A glutamate on one helix of DsrH, a protein from Bermanella, sets a negative charge beside a strand whose backbone is available for hydrogen bonding. The binder facing this surface is a 124-residue nanobody, numbered sequentially rather than by an antibody scheme.

The target sequence, which may be a single domain of the protein, is: MSHSNNLHLVQRSPFTHSSLKDCLNVASENDSILLMQDGVFALQQSLNPKQAIYAIKADCLARGLDTNLQNVQYLSMDEMVTLCSQHKQSISWF

The starting binder is: QVQLVESGGGLVQAGDSLTLSCAASGRTKLTAGMGWFRQHPGKEREFVASIRLIDGNTYYADSVKGRFTISRDDVKNMVYLQMNSLKPEDTAVYYCAAAQGNEGLTSVETYLYWGQGTQVTVSS

In silico complex, binder last:
Amino acid sequence: MSHSNNLHLVQRSPFTHSSLKDCLNVASENDSILLMQDGVFALQQSLNPKQAIYAIKADCLARGLDTNLQNVQYLSMDEMVTLCSQHKQSISWF
Amino acid sequence: QVQLVESGGGLVQAGDSLTLSCAASGRTKLTAGMGWFRQHPGKEREFVASIRLIDGNTYYADSVKGRFTISRDDVKNMVYLQMNSLKPEDTAVYYCAAAQGNEGLTSVETYLYWGQGTQVTVSS
């Protein structure tokens, strides 16, 4: 039987805030990380976390970021709602 | 991190149907898309079909549209390829593949994990 996993919403840039670092320190392997708003700037770094990585596609495009990384799932807002429903709870990091 | 095992290949006659199955295990939560590729003798792997797991959208190579259907069972972590109206040119080794990203699901380079393949042979 699968157990519930947390979805971590990271909304601040790793260049200005410790939100992603703090999130990764507490996230379990089976948690998921959703990058949104300025949090998508984390994709300019070499990210290799154990967790599934998601990013809001519109937020990436608005900031001039490519949407072609092979270890990132790019989501619409409707798909974000679906993703949230697939997790036990969401934890915001801002 | 993801292990893939194909099954269901075999020898059939032109016009027959086959269903290929792919069992995924391991860290399947990292999987954004699943696909089927095939390799004809002496050729490179070519795209057959893929499914985007978050929304279920499917993609097909032109050569198989209308004849092949990809589907999934998320509870069992299974992906299927129903192959109808098989032709001799469908003869190939069929590979199941899994991707961590959900962009470019028709490109072989997108897929990080591969099964060992299953032979499909269609005689005329």

Every structure here, and every rise or fall in binding, is predicted by computation and unconfirmed by measurement.

At the outset, the binder's CDR1 lies against the target's Glu29, Asn30 and Ala52. CDR2 faces that helical glutamate, Glu79, while CDR3 runs from the target's loop at Gln70 along the strand at Gln73 and Tyr74, reaching Lys57. Each variant is made from the best design so far, the incumbent, and compared with it.

The first variant combines Arg27Leu in CDR1 with Asn102Tyr in CDR3, and the predicted verdict is strongly detrimental. The binder's Arg27 forms a salt bridge with target Glu29 and a hydrogen bond to the backbone of Lys50, neither of which a leucine side chain can supply. Its Asn102 rests on target Gln73 and Tyr74 and bonds to the latter's backbone. The variant has no reliable pose, and the blame cannot be divided between the edits.

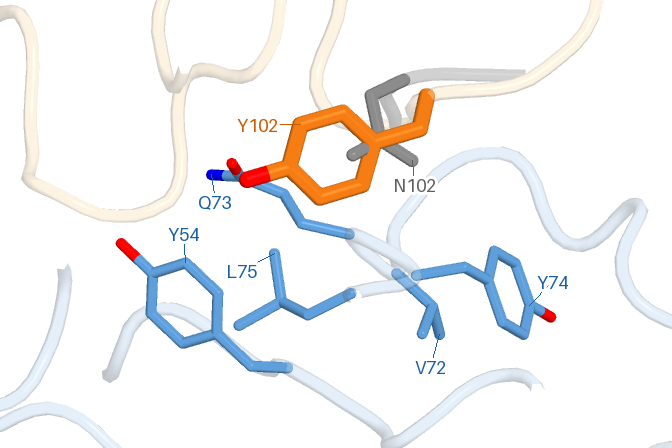
Asn102Tyr, laid onto the earlier pose near target Gln73 and Tyr74, with the old side chain gray, the new one orange and target residues blue. Only one of the repeated predictions is pictured each time, with dashes for its possible hydrogen bonds; the text goes by what most predictions agree on, which may be fewer bonds.

For Thr110Val in CDR3, the call is that predicted binding is flat. Threonine only grazes target Gln70; valine, similar in shape but nonpolar, packs against it. Meanwhile the binder's Glu109 loses its backbone hydrogen bond to Gln70, so gain and loss may cancel. The starting design remains the incumbent.

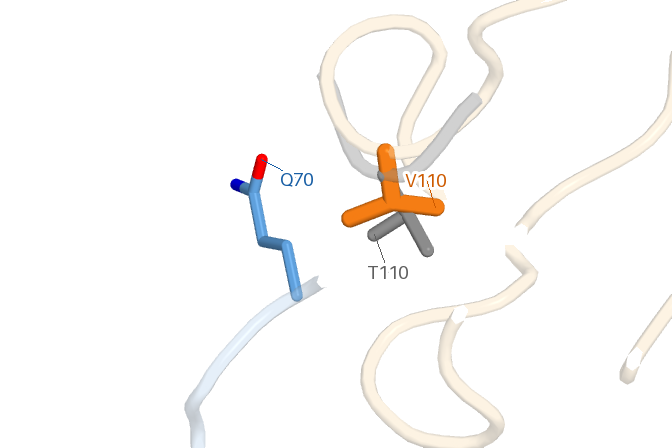
Thr110Val beside target Gln70.

Adding Gln100His to CDR3 should make binding much weaker. The glutamine lightly brushes the target from Gln70 to Gln73, and with histidine no dependable pose emerges. Such faint contacts do not explain the loss, though a rigid ring may fit poorly where a flexible chain can lie.

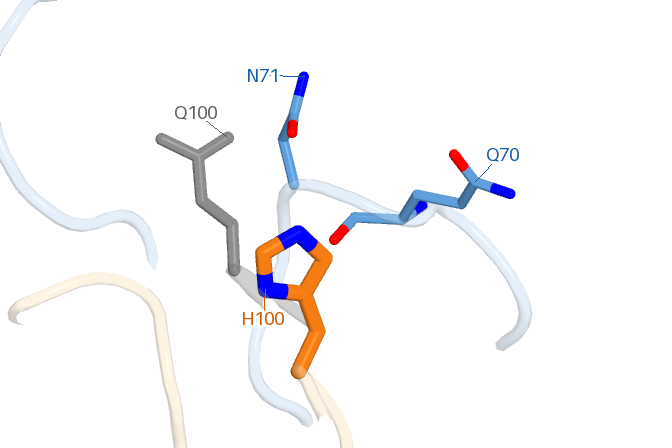
Gln100His near target Gln70 and Asn71.

Once Thr31Ile in CDR1 and Gly101Thr in CDR3 are introduced, the nanobody is predicted to bind more tightly. Binder residue 31 makes only glancing contact with target Gln73, before and after. Gly101 offers just a backbone hydrogen bond with target Gln70, whereas threonine packs on Gln70 and bonds to the backbone of Leu69 and Val72. A hydroxyl held close to the main chain suits such a loop, although neither edit is tested alone and the credit stays shared. This variant becomes the incumbent.

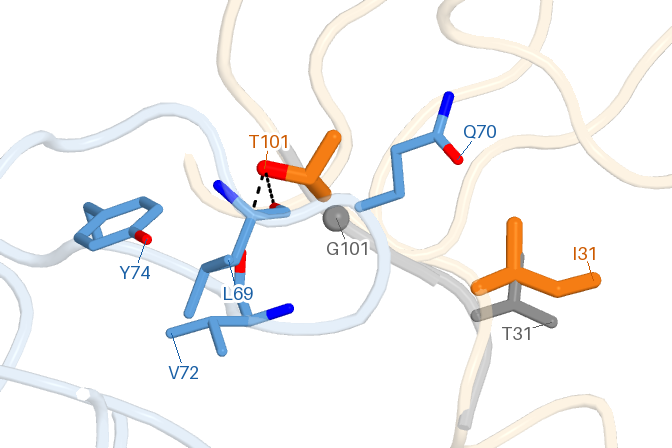
Gly101Thr, made together with Thr31Ile, with target Leu69, Gln70, Val72 and Tyr74.

The Leu30Arg variant, in CDR1, is predicted to be detrimental. Like leucine, arginine packs on target Ala52, and it adds a hydrogen bond to the backbone of Pro49. However, the binder's Arg27 loses its bond to the backbone of target Lys50. The new bond apparently fails to repay that loss and the cost of placing a charge against a nonpolar side chain.

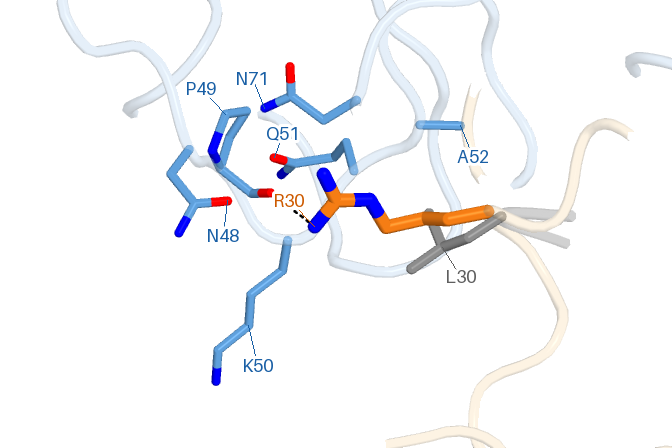
Leu30Arg near target Pro49, Lys50 and Ala52.

With Leu30Ile, computed binding is sharply down. The leucine's packing on target Ala52 gives way to a complex that cannot be placed with confidence. The two side chains are isomers, so the likely problem is shape: isoleucine branches right beside the backbone, and leucine one carbon farther out.

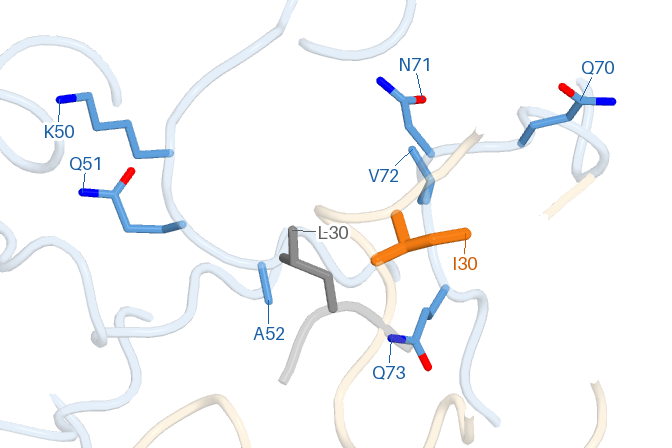
Leu30Ile beside target Gln51, Ala52 and Gln73.

Putting Ile54Val into CDR2 should make binding no different. Both side chains pack on target Glu79, so the extra carbon of isoleucine seems to contribute little. The incumbent keeps its isoleucine.

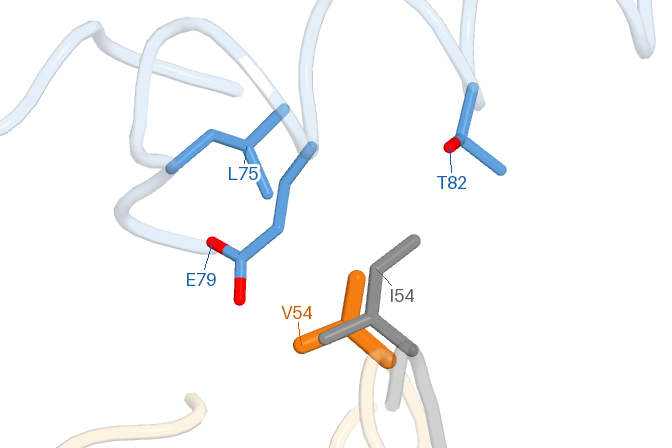
Ile54Val with target Leu75, Glu79 and Thr82.

Once Glu109Leu is introduced in CDR3, the modelled binder is neither tighter nor weaker. This residue hydrogen-bonds to target Gln70 through its own backbone, which leucine does equally well. A main-chain contact can survive even the exchange of a charged side chain for a hydrophobic one. The edit is not retained.

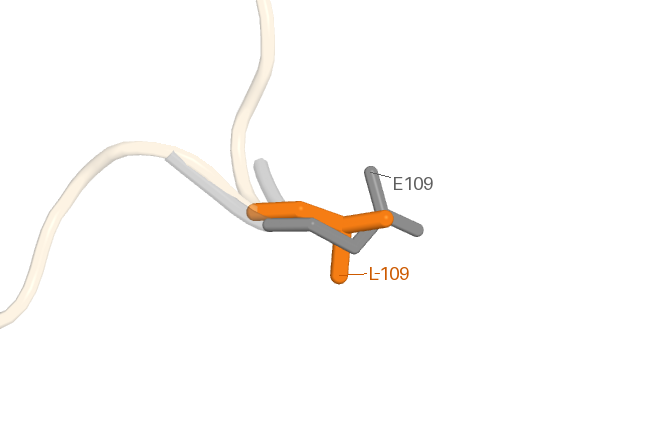
Glu109Leu, with no target residue near enough to be drawn.

For the Leu30Phe variant, the predicted verdict is severely detrimental. Replacing the leucine on target Ala52 with a broad, flat ring leaves no credible pose. Alongside isoleucine and arginine, this suggests a space that favors leucine's particular outline and copes better with a slender, flexible chain than with bulk near the backbone or a ring.

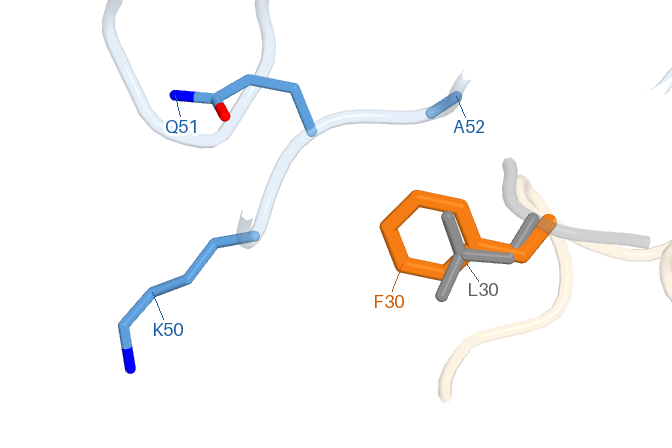
Leu30Phe near target Lys50, Gln51 and Ala52.

The call for Arg52Lys in CDR2 is that predicted binding holds level. Lysine preserves the salt bridge with target Glu79, and elsewhere the binder's Lys29 gains a hydrogen bond to target His87. Either positive side chain appears adequate here, and arginine stays in the incumbent.

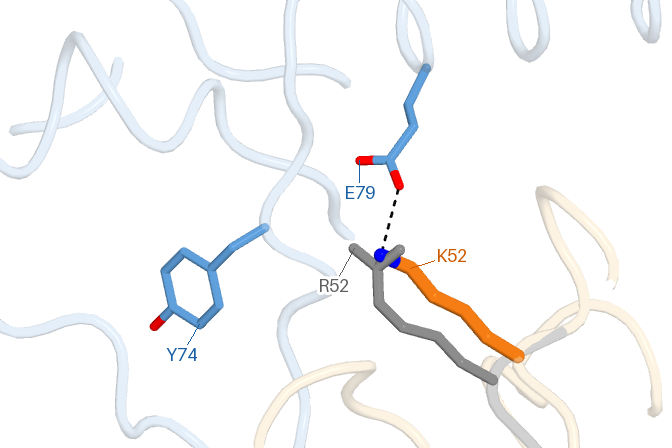
Arg52Lys with target Tyr74 and Glu79.

Adding Asp55Asn to CDR2 should make binding tighter. The aspartate holds a negative charge close to that of target Glu79. Asparagine is nearly the same size, but its neutral amide can donate a hydrogen bond, and it makes one to Glu79. Turning a repulsion into an attraction plausibly accounts for the gain, and this variant takes over as incumbent.

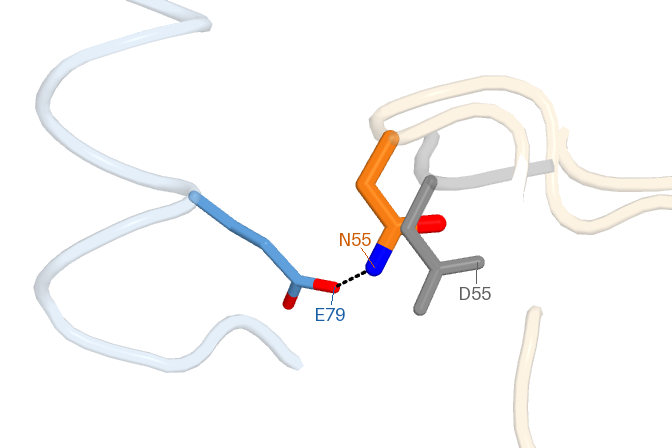
Asp55Asn facing target Glu79.

Once Lys29Arg in CDR1 and Glu109Ile in CDR3 are introduced, expected binding is essentially unchanged. In the incumbent, the binder's Lys29 packs on target Asn30 and hydrogen-bonds to Asn5 and Ser32; arginine keeps only the packing. Ile109 retains the backbone bond to target Gln70. The lysine's bonds may be worth little, unless the two edits offset each other. Neither is carried forward.

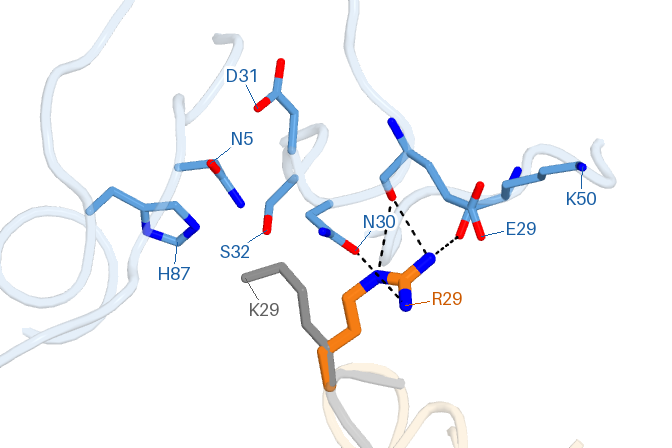
Lys29Arg near target Asn5, Asn30 and Ser32.

The Thr101Gln variant is judged highly detrimental to predicted binding. Glutamine still bonds to the backbone of target Leu69, packs on Leu69 and Gln70, and has a main-chain hydrogen bond with Gln70. It lacks, however, threonine's bond to the backbone of Val72. The longer chain probably carries its polar group too far out to bridge both points, and the added packing does not compensate.

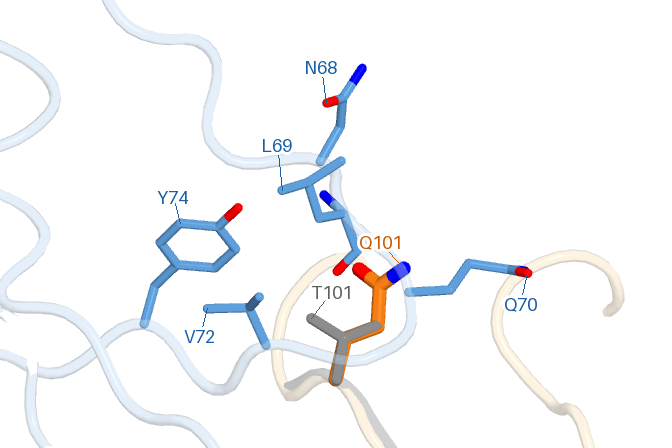
Thr101Gln with target Leu69, Gln70 and Val72.

For Asn102Ile together with Glu103Leu, both in CDR3, predicted binding is steeply down. In the incumbent both residues pack on target Tyr74, while Asn102 bonds to its backbone and Glu103 forms a salt bridge with target Lys57. Hydrocarbon side chains can offer neither polar interaction, and no settled pose is found. Either edit, or both, could be responsible.

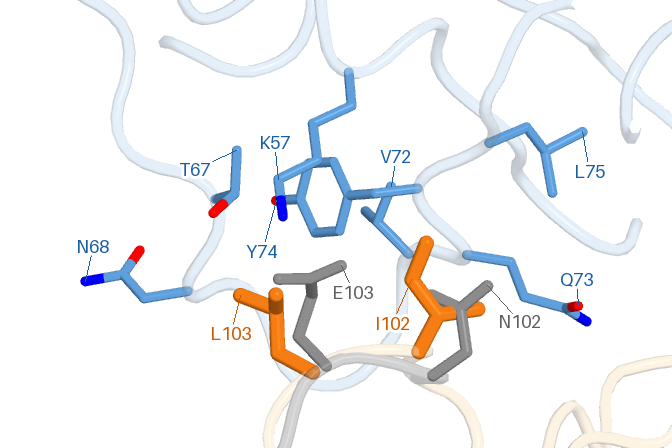
Asn102Ile and Glu103Leu, laid onto the earlier pose near target Lys57, Gln73 and Tyr74.

Adding Arg52Asn and Thr101Trp should make binding far weaker. The first removes the binder's positive partner for target Glu79, an arginine that also bonds to the backbone of Tyr74. The second puts the largest side chain where threonine bonds to target Leu69 and Val72. The variant has no trustworthy pose, and lost charge cannot be separated from possible crowding.

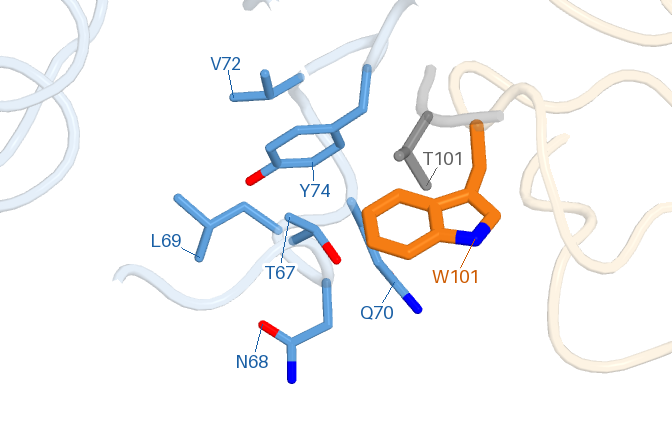
Thr101Trp near target Leu69, Gln70 and Val72.

Once Ala32Gly is introduced in CDR1, the nanobody becomes a tighter binder in the prediction. Alanine packs on target Gln73, whereas glycine scarcely reaches it, so the contacts do not explain the gain. Removing the methyl group may relieve slight crowding or let the loop adopt a more suitable shape. The variant is the new incumbent.

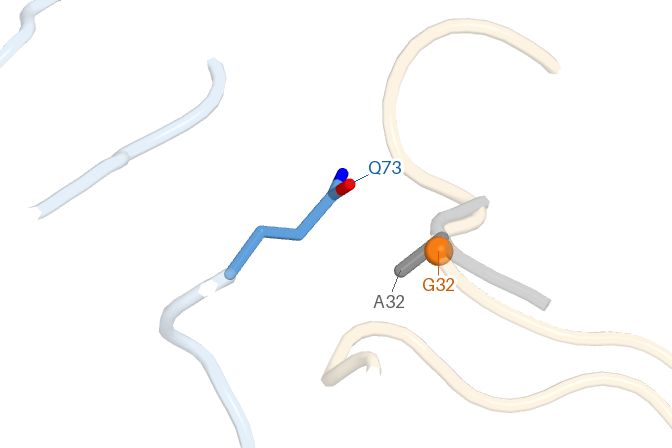
Ala32Gly beside target Gln73.

The Gly32Trp variant receives a strongly detrimental prediction. Where glycine just skims target Gln73, tryptophan leaves the binder without a convincing pose. The order of glycine, then alanine, then tryptophan is consistent with there being very little room at this position.

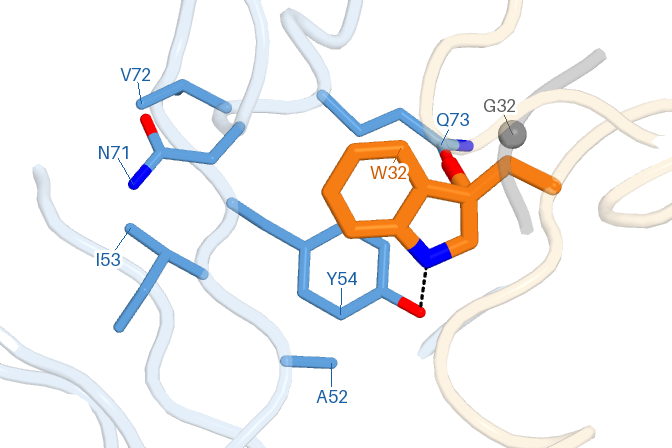
Gly32Trp near target Ala52, Tyr54 and Gln73.

The call for Thr101Arg is a large drop in computed binding. Threonine's bonds to target Leu69, Gln70 and Val72 disappear, and arginine finds no lasting contact in their place. The damage spreads: binder Gln100 leaves target Asn71, binder Asn102 stops packing on target Tyr74, and binder Lys29 loses its bond to target Ser32. As with glutamine, a long side chain seems ill suited here, this time unsettling its neighbors too.

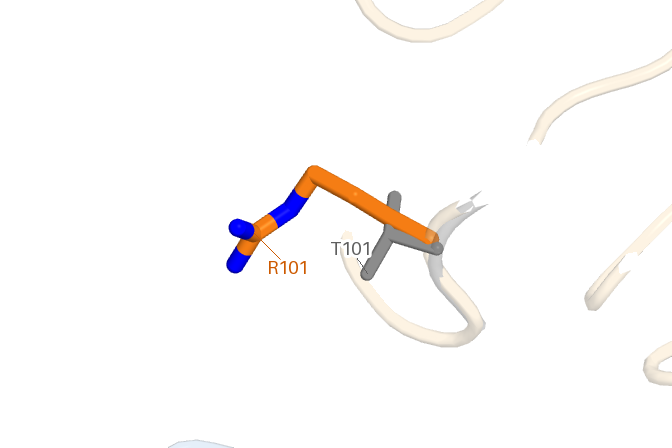
Thr101Arg, with the old binder laid onto the new pose and no target residue close enough to be drawn.

Adding Asn55Thr should make binding weaker. Threonine still packs on target Glu79 but loses asparagine's hydrogen bond, perhaps because its hydroxyl falls short. The binder's Ile54 gains packing on target Leu83, while its Arg27 loses a bond to the backbone of target Glu29. The result suggests that asparagine's bond matters, beyond its mere lack of charge. The incumbent stands.

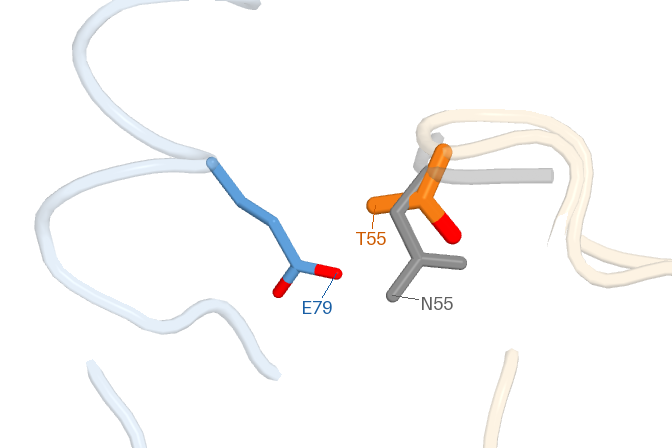
Asn55Thr facing target Glu79.

The best design overall carries Thr31Ile, Ala32Gly, Asp55Asn and Gly101Thr. It is predicted to bind far better than the starting nanobody, with a confidently modelled interface.

Its sequence is: QVQLVESGGGLVQAGDSLTLSCAASGRTKLIGGMGWFRQHPGKEREFVASIRLINGNTYYADSVKGRFTISRDDVKNMVYLQMNSLKPEDTAVYYCAAAQTNEGLTSVETYLYWGQGTQVTVSS

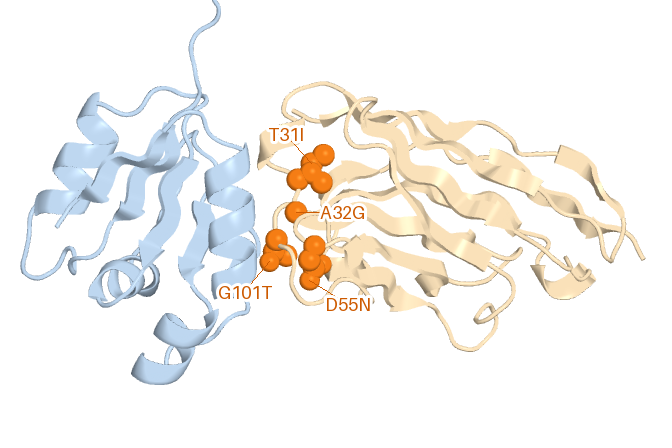
The final complex, with the target pale blue, the binder pale orange and the side chains that differ from the start as orange spheres.

Against this target, the predictions favor closely fitted polar groups that meet exposed backbone and complement charges. In CDR3, that means a short hydrogen-bonding side chain, threonine, at binder position 101 for the backbone of target Leu69 and Val72, with glutamine beside it at 100. Asn102 and Glu103 continue the interface onto target Tyr74 and Lys57, as Arg27 extends it onto target Glu29. These three are best kept, though they were changed only in paired edits.

Around target Glu79, the predictions favor a positive residue at binder position 52, a neutral amide at 55, and isoleucine or valine at 54. In CDR1 they favor leucine at 30, against target Ala52, and glycine at 32, beside target Gln73. Binder positions 109 and 110 tolerate the hydrophobic replacements tried, without predicted benefit. The things to avoid are a negative charge facing Glu79, long side chains at 101, rings at 30, 32 or 100, and the assumption that one hydrophobic side chain can stand in for another at 30.